# Interface chemistry of an antibody Fv against a HicB-like antitoxin

A surface that mixes exposed hydrophobic side chains with acidic groups poses a double problem: a binder must cover the former without leaving the latter stripped of water and unpartnered. The site examined here, on a bacterial HicB-like antitoxin domain-containing protein, presented this mixture along a helix, beside a short strand and its flanking loops. The binder was an antibody Fv.

Target sequence: MKYAVVFEKAANNWGTYVPDLPGCITTAPTLEDARRLIAEAIEFHIEGLRLHGYPVPAPIAVAETVEVKAA

Starting design: VH: QVELVQSGAEVKKPGESLKISCKGSGYTRKLRQVGWVRQAPGKGLEWMGIIFFVISDARYSPSFQGQVTISADKSISTAYLQWSSLKASDTAMYYCARGGGPYSLGGLEYWGQGTLVTVSS VL: DIALTQPASVSGSPGQSITISCTGTSSDVEFWNYISWYQQHPGKAPKLMIYEVSKRLSGVSNRFSGSKSGNTASLTISGLQAEDEADYYCSSPILFENRFVFGGGTKLTVL

All structures and binding outcomes described here were computed, not measured. Numbering is sequential along each chain and follows no antibody convention.

In the starting model, heavy-chain R32 paired with target E40, E43 and E47, CDR-H2 covered target L37, and CDR-H3 lay over target F44 and H45. CDR-L3 met the strand at target I25 and T27. Each variant was built from and compared with the reference, the best design up to that point.

## Heavy-chain G101R and S104A

The heavy-chain G101R and S104A changes were predicted to hurt binding. In the reference CDR-H3, G101 only grazed target F44, while S104 hydrogen-bonded to the backbone of target G23. Alanine lacks serine's hydroxyl, and arginine adds bulk and charge, but the variant could not be placed reliably, so neither explanation could be checked.

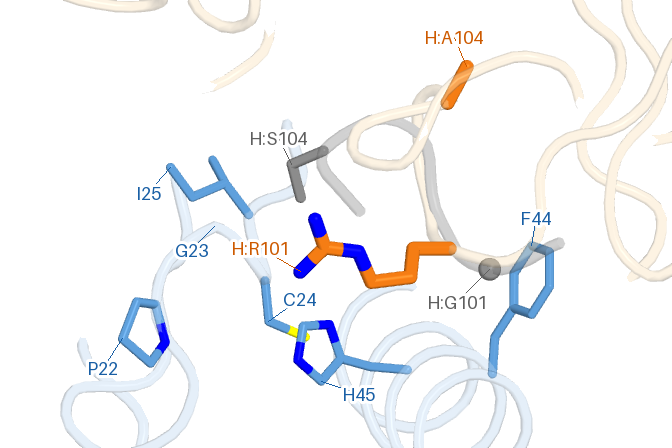
Heavy-chain G101R and S104A near target G23, F44 and H45, with old side chains in gray, new ones in orange and target residues in blue. In every panel, a dashed line is a polar contact in that particular model; only those that persist from model to model count as bonds in the text.

## Heavy-chain G99L

With heavy-chain G99L, the complex was expected to be less stable. This CDR-H3 glycine had made marginal contact with target F44. No dependable binding geometry emerged for the mutant, leaving the setback in this background unexplained.

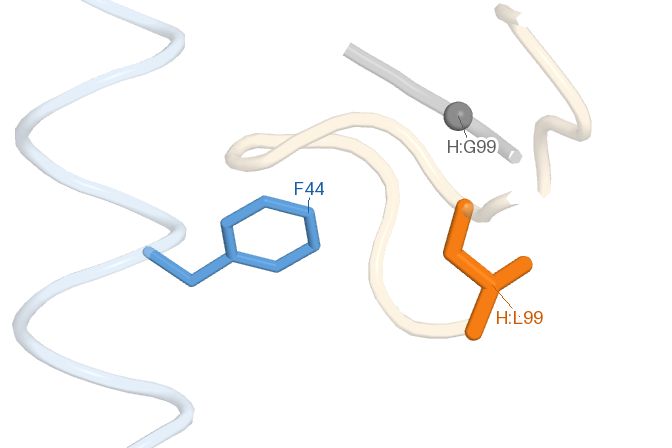
Heavy-chain G99L beside target F44.

## Heavy-chain S104K and light-chain Y34L

The mutant carrying heavy-chain S104K and light-chain Y34L looked like a step backward in the predictions. Both original residues engaged target G23, the serine by a hydrogen bond and the CDR-L1 tyrosine by packing. A flat ring can lie closely against glycine's exposed backbone, and leucine may have done so less well, although the variant's placement was uncertain.

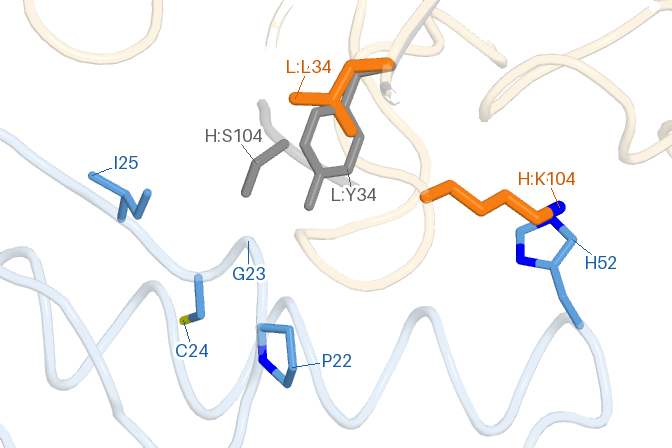
Heavy-chain S104K and light-chain Y34L, superimposed on the earlier pose, near target P22, G23 and I25.

## Heavy-chain G101A and E109Y

Together, heavy-chain G101A and E109Y weakened predicted binding. These CDR-H3 mutations removed a flexible glycine near target F44 and a carboxylate that hydrogen-bonded to target H52. Either could have mattered, but the model was too uncertain to assign new contacts. The starting design remained the reference.

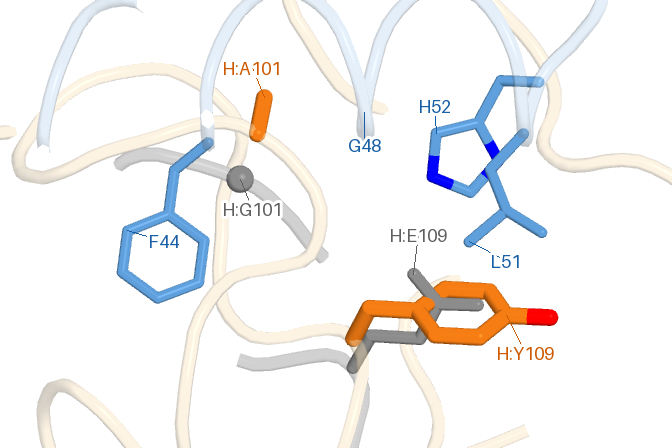
Heavy-chain G101A and E109Y with target F44, G48, L51 and H52.

## Heavy-chain D57Y

Once the binder acquired heavy-chain D57Y, the modelled complex was more stable. The CDR-H2 aspartate had scarcely reached target P29, whereas tyrosine packed against it. Aromatic rings sit well on proline, and removing a negative charge near an acidic helix may also have helped. Elsewhere, light-chain Y51 gained a hydrogen bond to target Y54, and light-chain F96 lost its packing on target T27. This variant became the reference.

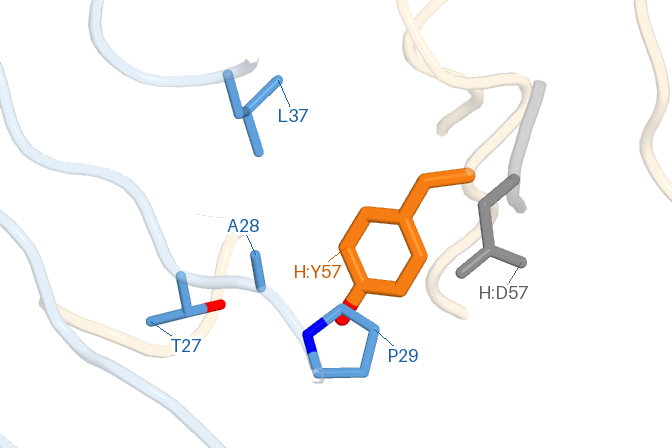
Heavy-chain D57Y beside target T27, A28, P29 and L37.

## Heavy-chain S104P and L105A

The heavy-chain S104P and L105A mutant looked like a computed improvement. In the reference, S104 no longer held a steady contact, whereas proline packed on target I25. Alanine preserved leucine's contact with target G23. Heavy-chain Y103 also reached target F44 and light-chain F96 reached target G15, although the light-chain Y51 hydrogen bond disappeared. Proline may have usefully stiffened CDR-H3, but its effect was not isolated. Both mutations were carried forward.

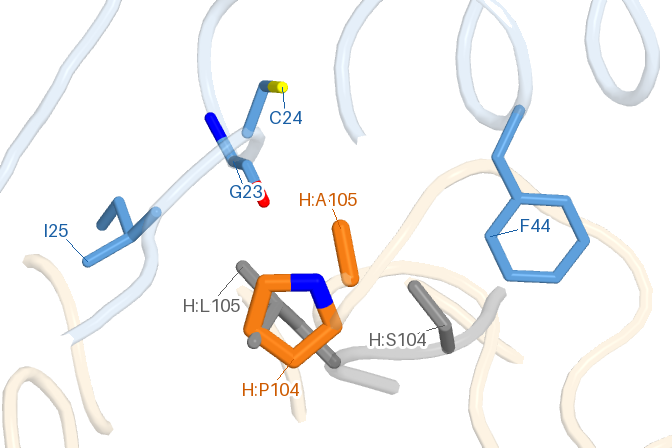
Heavy-chain S104P and L105A with target G23, C24, I25 and F44.

## Heavy-chain R98S and A105L

The heavy-chain R98S and A105L changes impaired modelled binding. Arginine's long side chain had rested on target F44, and serine made no lasting contact. The restored leucine met target H45 instead of G23, and heavy-chain R29 settled onto the helix, but heavy-chain Y103 and P104 lost their packing. Poorer CDR-H3 coverage of target F44 and I25 plausibly outweighed the gains.

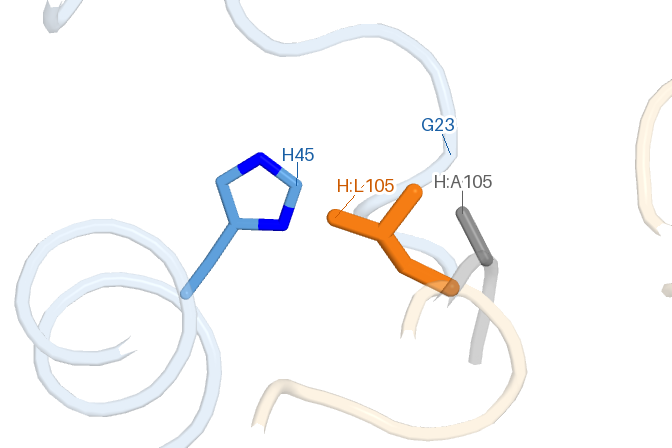
Heavy-chain A105L near target G23 and H45.

## Heavy-chain G101Y and P102Y

With heavy-chain G101Y and P102Y, the complex was predicted to be less stable. The glycine backbone had hydrogen-bonded to target H52, and the proline had lain against target H45 and L49. Heavy-chain Y101 instead covered target H45, G48 and L49, while Y102 reached target T26, L37, A41 and F44. This packing apparently failed to repay the loss of the hydrogen bond and of heavy-chain Y103's contact with target F44.

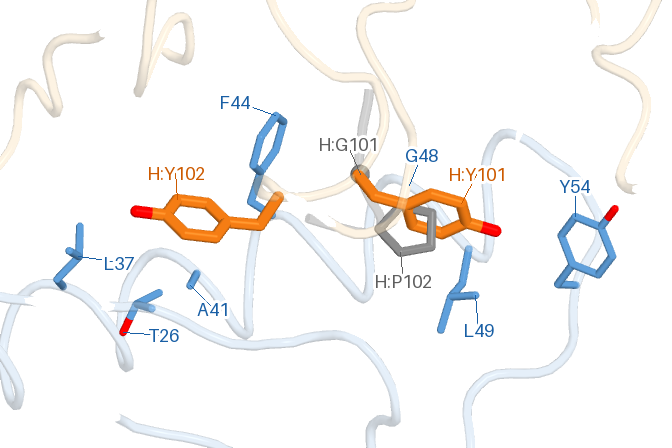
Heavy-chain G101Y and P102Y near target A41, F44 and L49, with the old binder superimposed on the new pose.

## Heavy-chain G99E and P102Y

In the calculations, the heavy-chain G99E and P102Y mutant appeared to be a setback. Glutamate packed on target F44, tyrosine added target G48 to proline's contacts, and heavy-chain G101 formed a backbone hydrogen bond with target H45. These gains did not explain the result, though holding a carboxylate against a hydrophobic ring may have carried a desolvation cost.

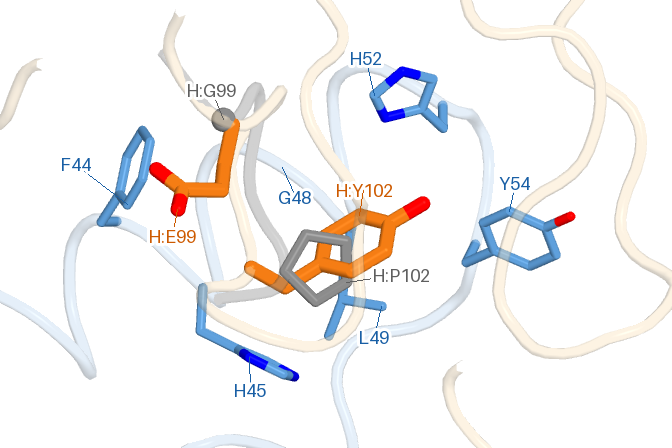
Heavy-chain G99E and P102Y with target F44, H45, G48 and L49.

## Heavy-chain R98K and G101S

The heavy-chain R98K and G101S changes were predicted to hurt binding severely. R98 had packed on target F44, and the G101 backbone had bonded to target H52; the variant gave no trustworthy pose. Lysine keeps the charge but lacks arginine's flat guanidinium group, and serine permits fewer backbone conformations than glycine. Either difference might have been responsible.

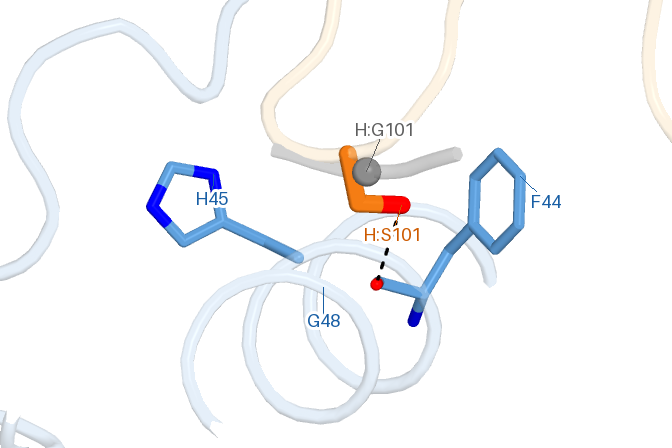
Heavy-chain G101S near target F44, H45 and G48.

## Heavy-chain Y57D and P102F

A binder bearing heavy-chain Y57D and P102F was expected to form a less stable complex. Reverting to aspartate gave up packing on target A28 and P29 and placed a negative charge near target D33, suggesting repulsion. Phenylalanine left proline's contact with target H45 and lay against G48, L49, H52 and Y54, while light-chain K55 lost its packing on target Y54. The two effects could not be separated, and the reference stood.

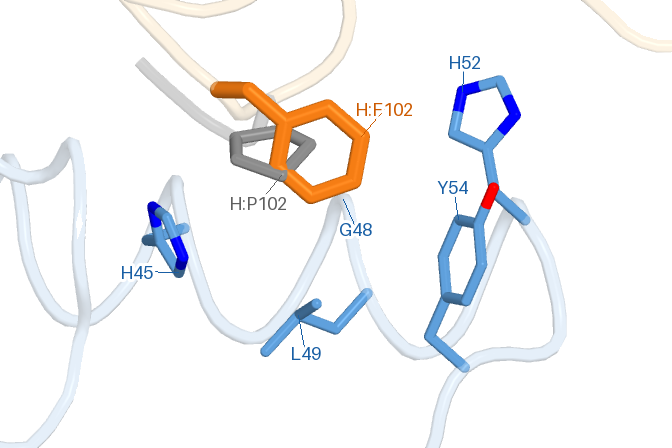
Heavy-chain P102F among target H45, L49, H52 and Y54.

## Heavy-chain P102H and light-chain N98Q

The mutant combining heavy-chain P102H and light-chain N98Q looked like an advance in the models. Where proline had touched target H45 and L49, histidine nestled among C24, A41, F44 and H45 and hydrogen-bonded to the target I25 backbone. In CDR-L3, the longer glutamine kept a bond to the target T27 backbone and extended its packing to T26, while light-chain F96 gained a backbone bond to target T27. Better hydrogen bonding along the strand may have offset the packing lost by heavy-chain Y103 and P104. Both mutations entered the reference.

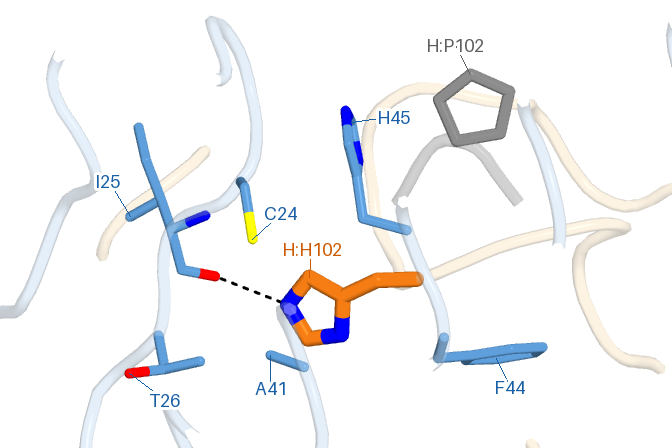
Heavy-chain P102H near target I25, A41, F44 and H45, with the old binder overlaid on the new pose.

## Heavy-chain G99L and H102P

The heavy-chain G99L and H102P changes helped predicted binding. Leucine packed on target F44, which glycine had only brushed. The returning proline gave up histidine's hydrogen bond but retained target A41, F44 and H45. Heavy-chain Y27, Q33 and Y57 gained contacts with target L51, E40 and L37, respectively, while the salt bridge to target E43 and some light-chain packing on the strand lapsed.

Because G99L alone had fared worse in the starting design, its value probably depended on the intervening mutations. This variant became the reference.

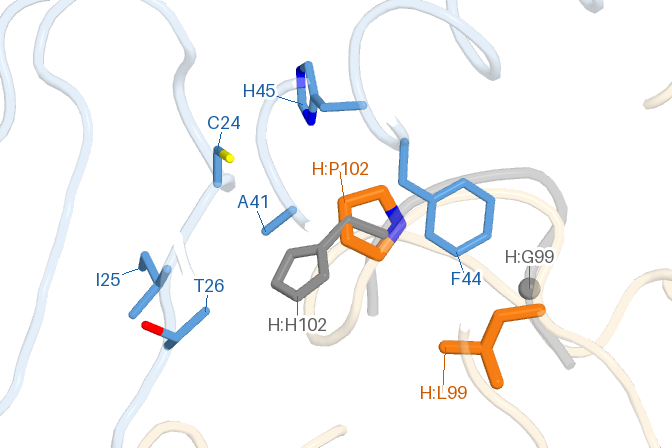
Heavy-chain G99L and H102P with target I25, A41, F44 and H45.

## Heavy-chain P102Y and Y103F

With heavy-chain P102Y and Y103F, the computed complex was far less stable. Tyrosine lay on target H45 and L49, ceding proline's contacts with A41 and F44. Heavy-chain residue 103, previously peripheral, took these over and formed a backbone bond with target I25. Meanwhile, heavy-chain Y27 and Q33 lost their hydrogen bonds to target E47 and E40, suggesting that rearranging CDR-H3 had unsettled CDR-H1.

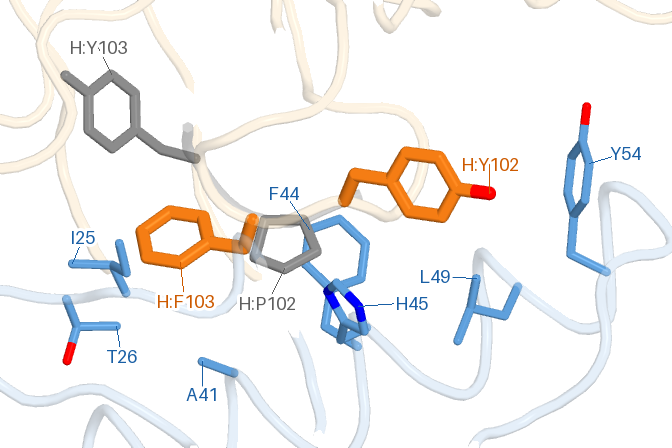
Heavy-chain P102Y and Y103F near target I25, F44, H45 and L49, with the old binder aligned to the new pose.

## Heavy-chain R32K and light-chain Y51H

The mutant with heavy-chain R32K and light-chain Y51H looked like a large step backward in predicted binding. In CDR-H1, arginine had bridged target E40 and E47; lysine retained the packing but paired only with E47, perhaps because its compact ammonium group could not span both carboxylates. Heavy-chain Q33 also lost its bond to target E40. The framework tyrosine had merely skimmed target H52 and Y54, and histidine held no steady contact, but a contribution from that mutation could not be excluded.

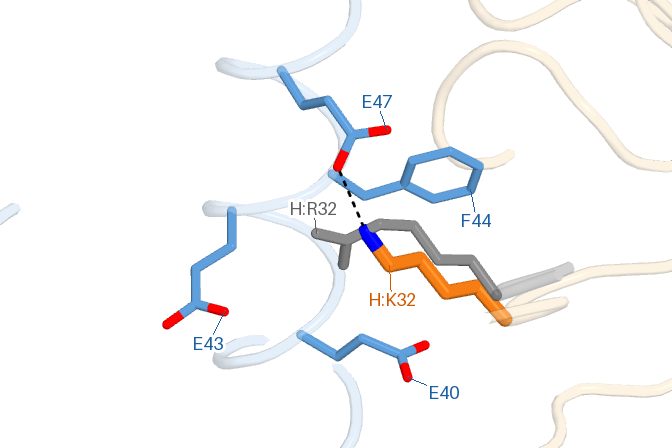
Heavy-chain R32K beside target E40, E43, F44 and E47.

## Heavy-chain P102Y

The heavy-chain P102Y change alone greatly weakened modelled binding. Tyrosine kept target H45 but exchanged A41 and F44 for G48 and L49. Despite a new salt bridge from heavy-chain R29 to target E47, the heavy-chain Y27 and Q33 hydrogen bonds were again lost. As the paired variants had suggested, so large a ring seemed difficult to accommodate without shifting its neighbours.

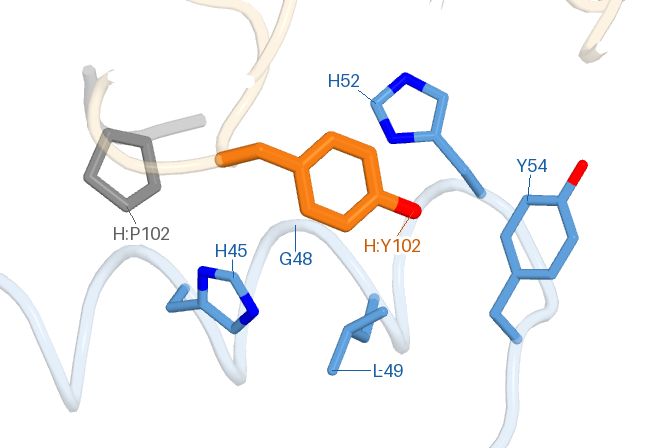
Heavy-chain P102Y near target H45, G48 and L49, with the old binder superimposed on the new pose.

## Light-chain Y34E and F96M

After light-chain Y34E and F96M, the complex was predicted to be far less stable. Tyrosine had packed on target G23 and bonded to its backbone, while phenylalanine had covered target I25 and bonded through its own backbone to target T27. Neither replacement maintained a contact, and heavy-chain Y27 and Q33 lost their hydrogen bonds too. One or both rings may therefore have helped orient the whole Fv.

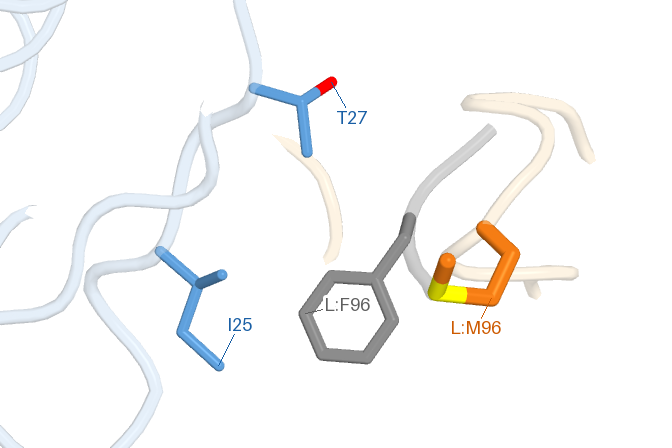
Light-chain F96M beside target I25 and T27.

## The final design and the preferences of the site

The best design was the reference established by heavy-chain G99L and H102P, and its predicted binding was far better than that of the start. It carried heavy-chain D57Y, G99L, S104P and L105A with light-chain N98Q, and its interface was modelled with confidence.

Final design: VH: QVELVQSGAEVKKPGESLKISCKGSGYTRKLRQVGWVRQAPGKGLEWMGIIFFVISYARYSPSFQGQVTISADKSISTAYLQWSSLKASDTAMYYCARLGGPYPAGGLEYWGQGTLVTVSS VL: DIALTQPASVSGSPGQSITISCTGTSSDVEFWNYISWYQQHPGKAPKLMIYEVSKRLSGVSNRFSGSKSGNTASLTISGLQAEDEADYYCSSPILFEQRFVFGGGTKLTVL

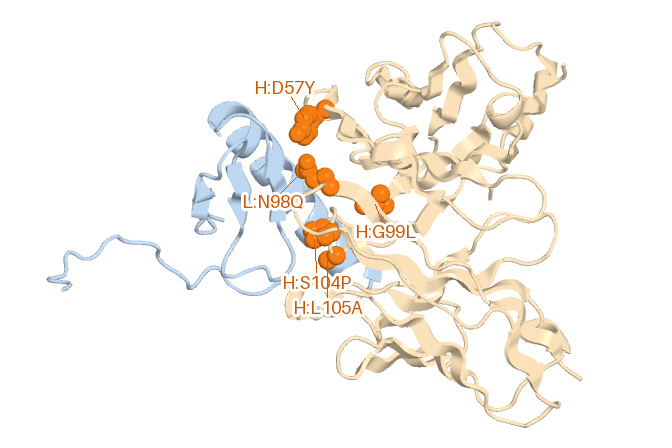
The final complex, with the target in pale blue, the binder in pale orange and side chains differing from the start as orange spheres.

Along the helix, the predictions favored surrounding target F44 with heavy-chain R32, Q33, R98, L99 and P102 while supplying partners for the nearby acids. Arginine at heavy-chain 32 spanned target E40 and E47, supported by hydrogen bonds from heavy-chain Q33 and Y27. Heavy-chain F52, I55 and Y57 provided hydrophobic cover for target L37, with the tyrosine also lying on P29, and heavy-chain E109 bonded to target H52. At the strand and adjoining loop, the models favored aromatic light-chain residues 34 and 96 over target G23 and I25, and an amide at light-chain 98 for target T27.

Within CDR-H3, the preferred combination was compact: G101, P102, P104 and A105, with histidine also tolerated at 102. The predictions argued against tyrosine at heavy-chain 102 and aspartate at heavy-chain 57. On the weaker evidence of paired mutations, they also disfavored phenylalanine at heavy-chain 102, replacing heavy-chain G101, removing the light-chain aromatic contacts, and exchanging heavy-chain R32 or R98 even for lysine.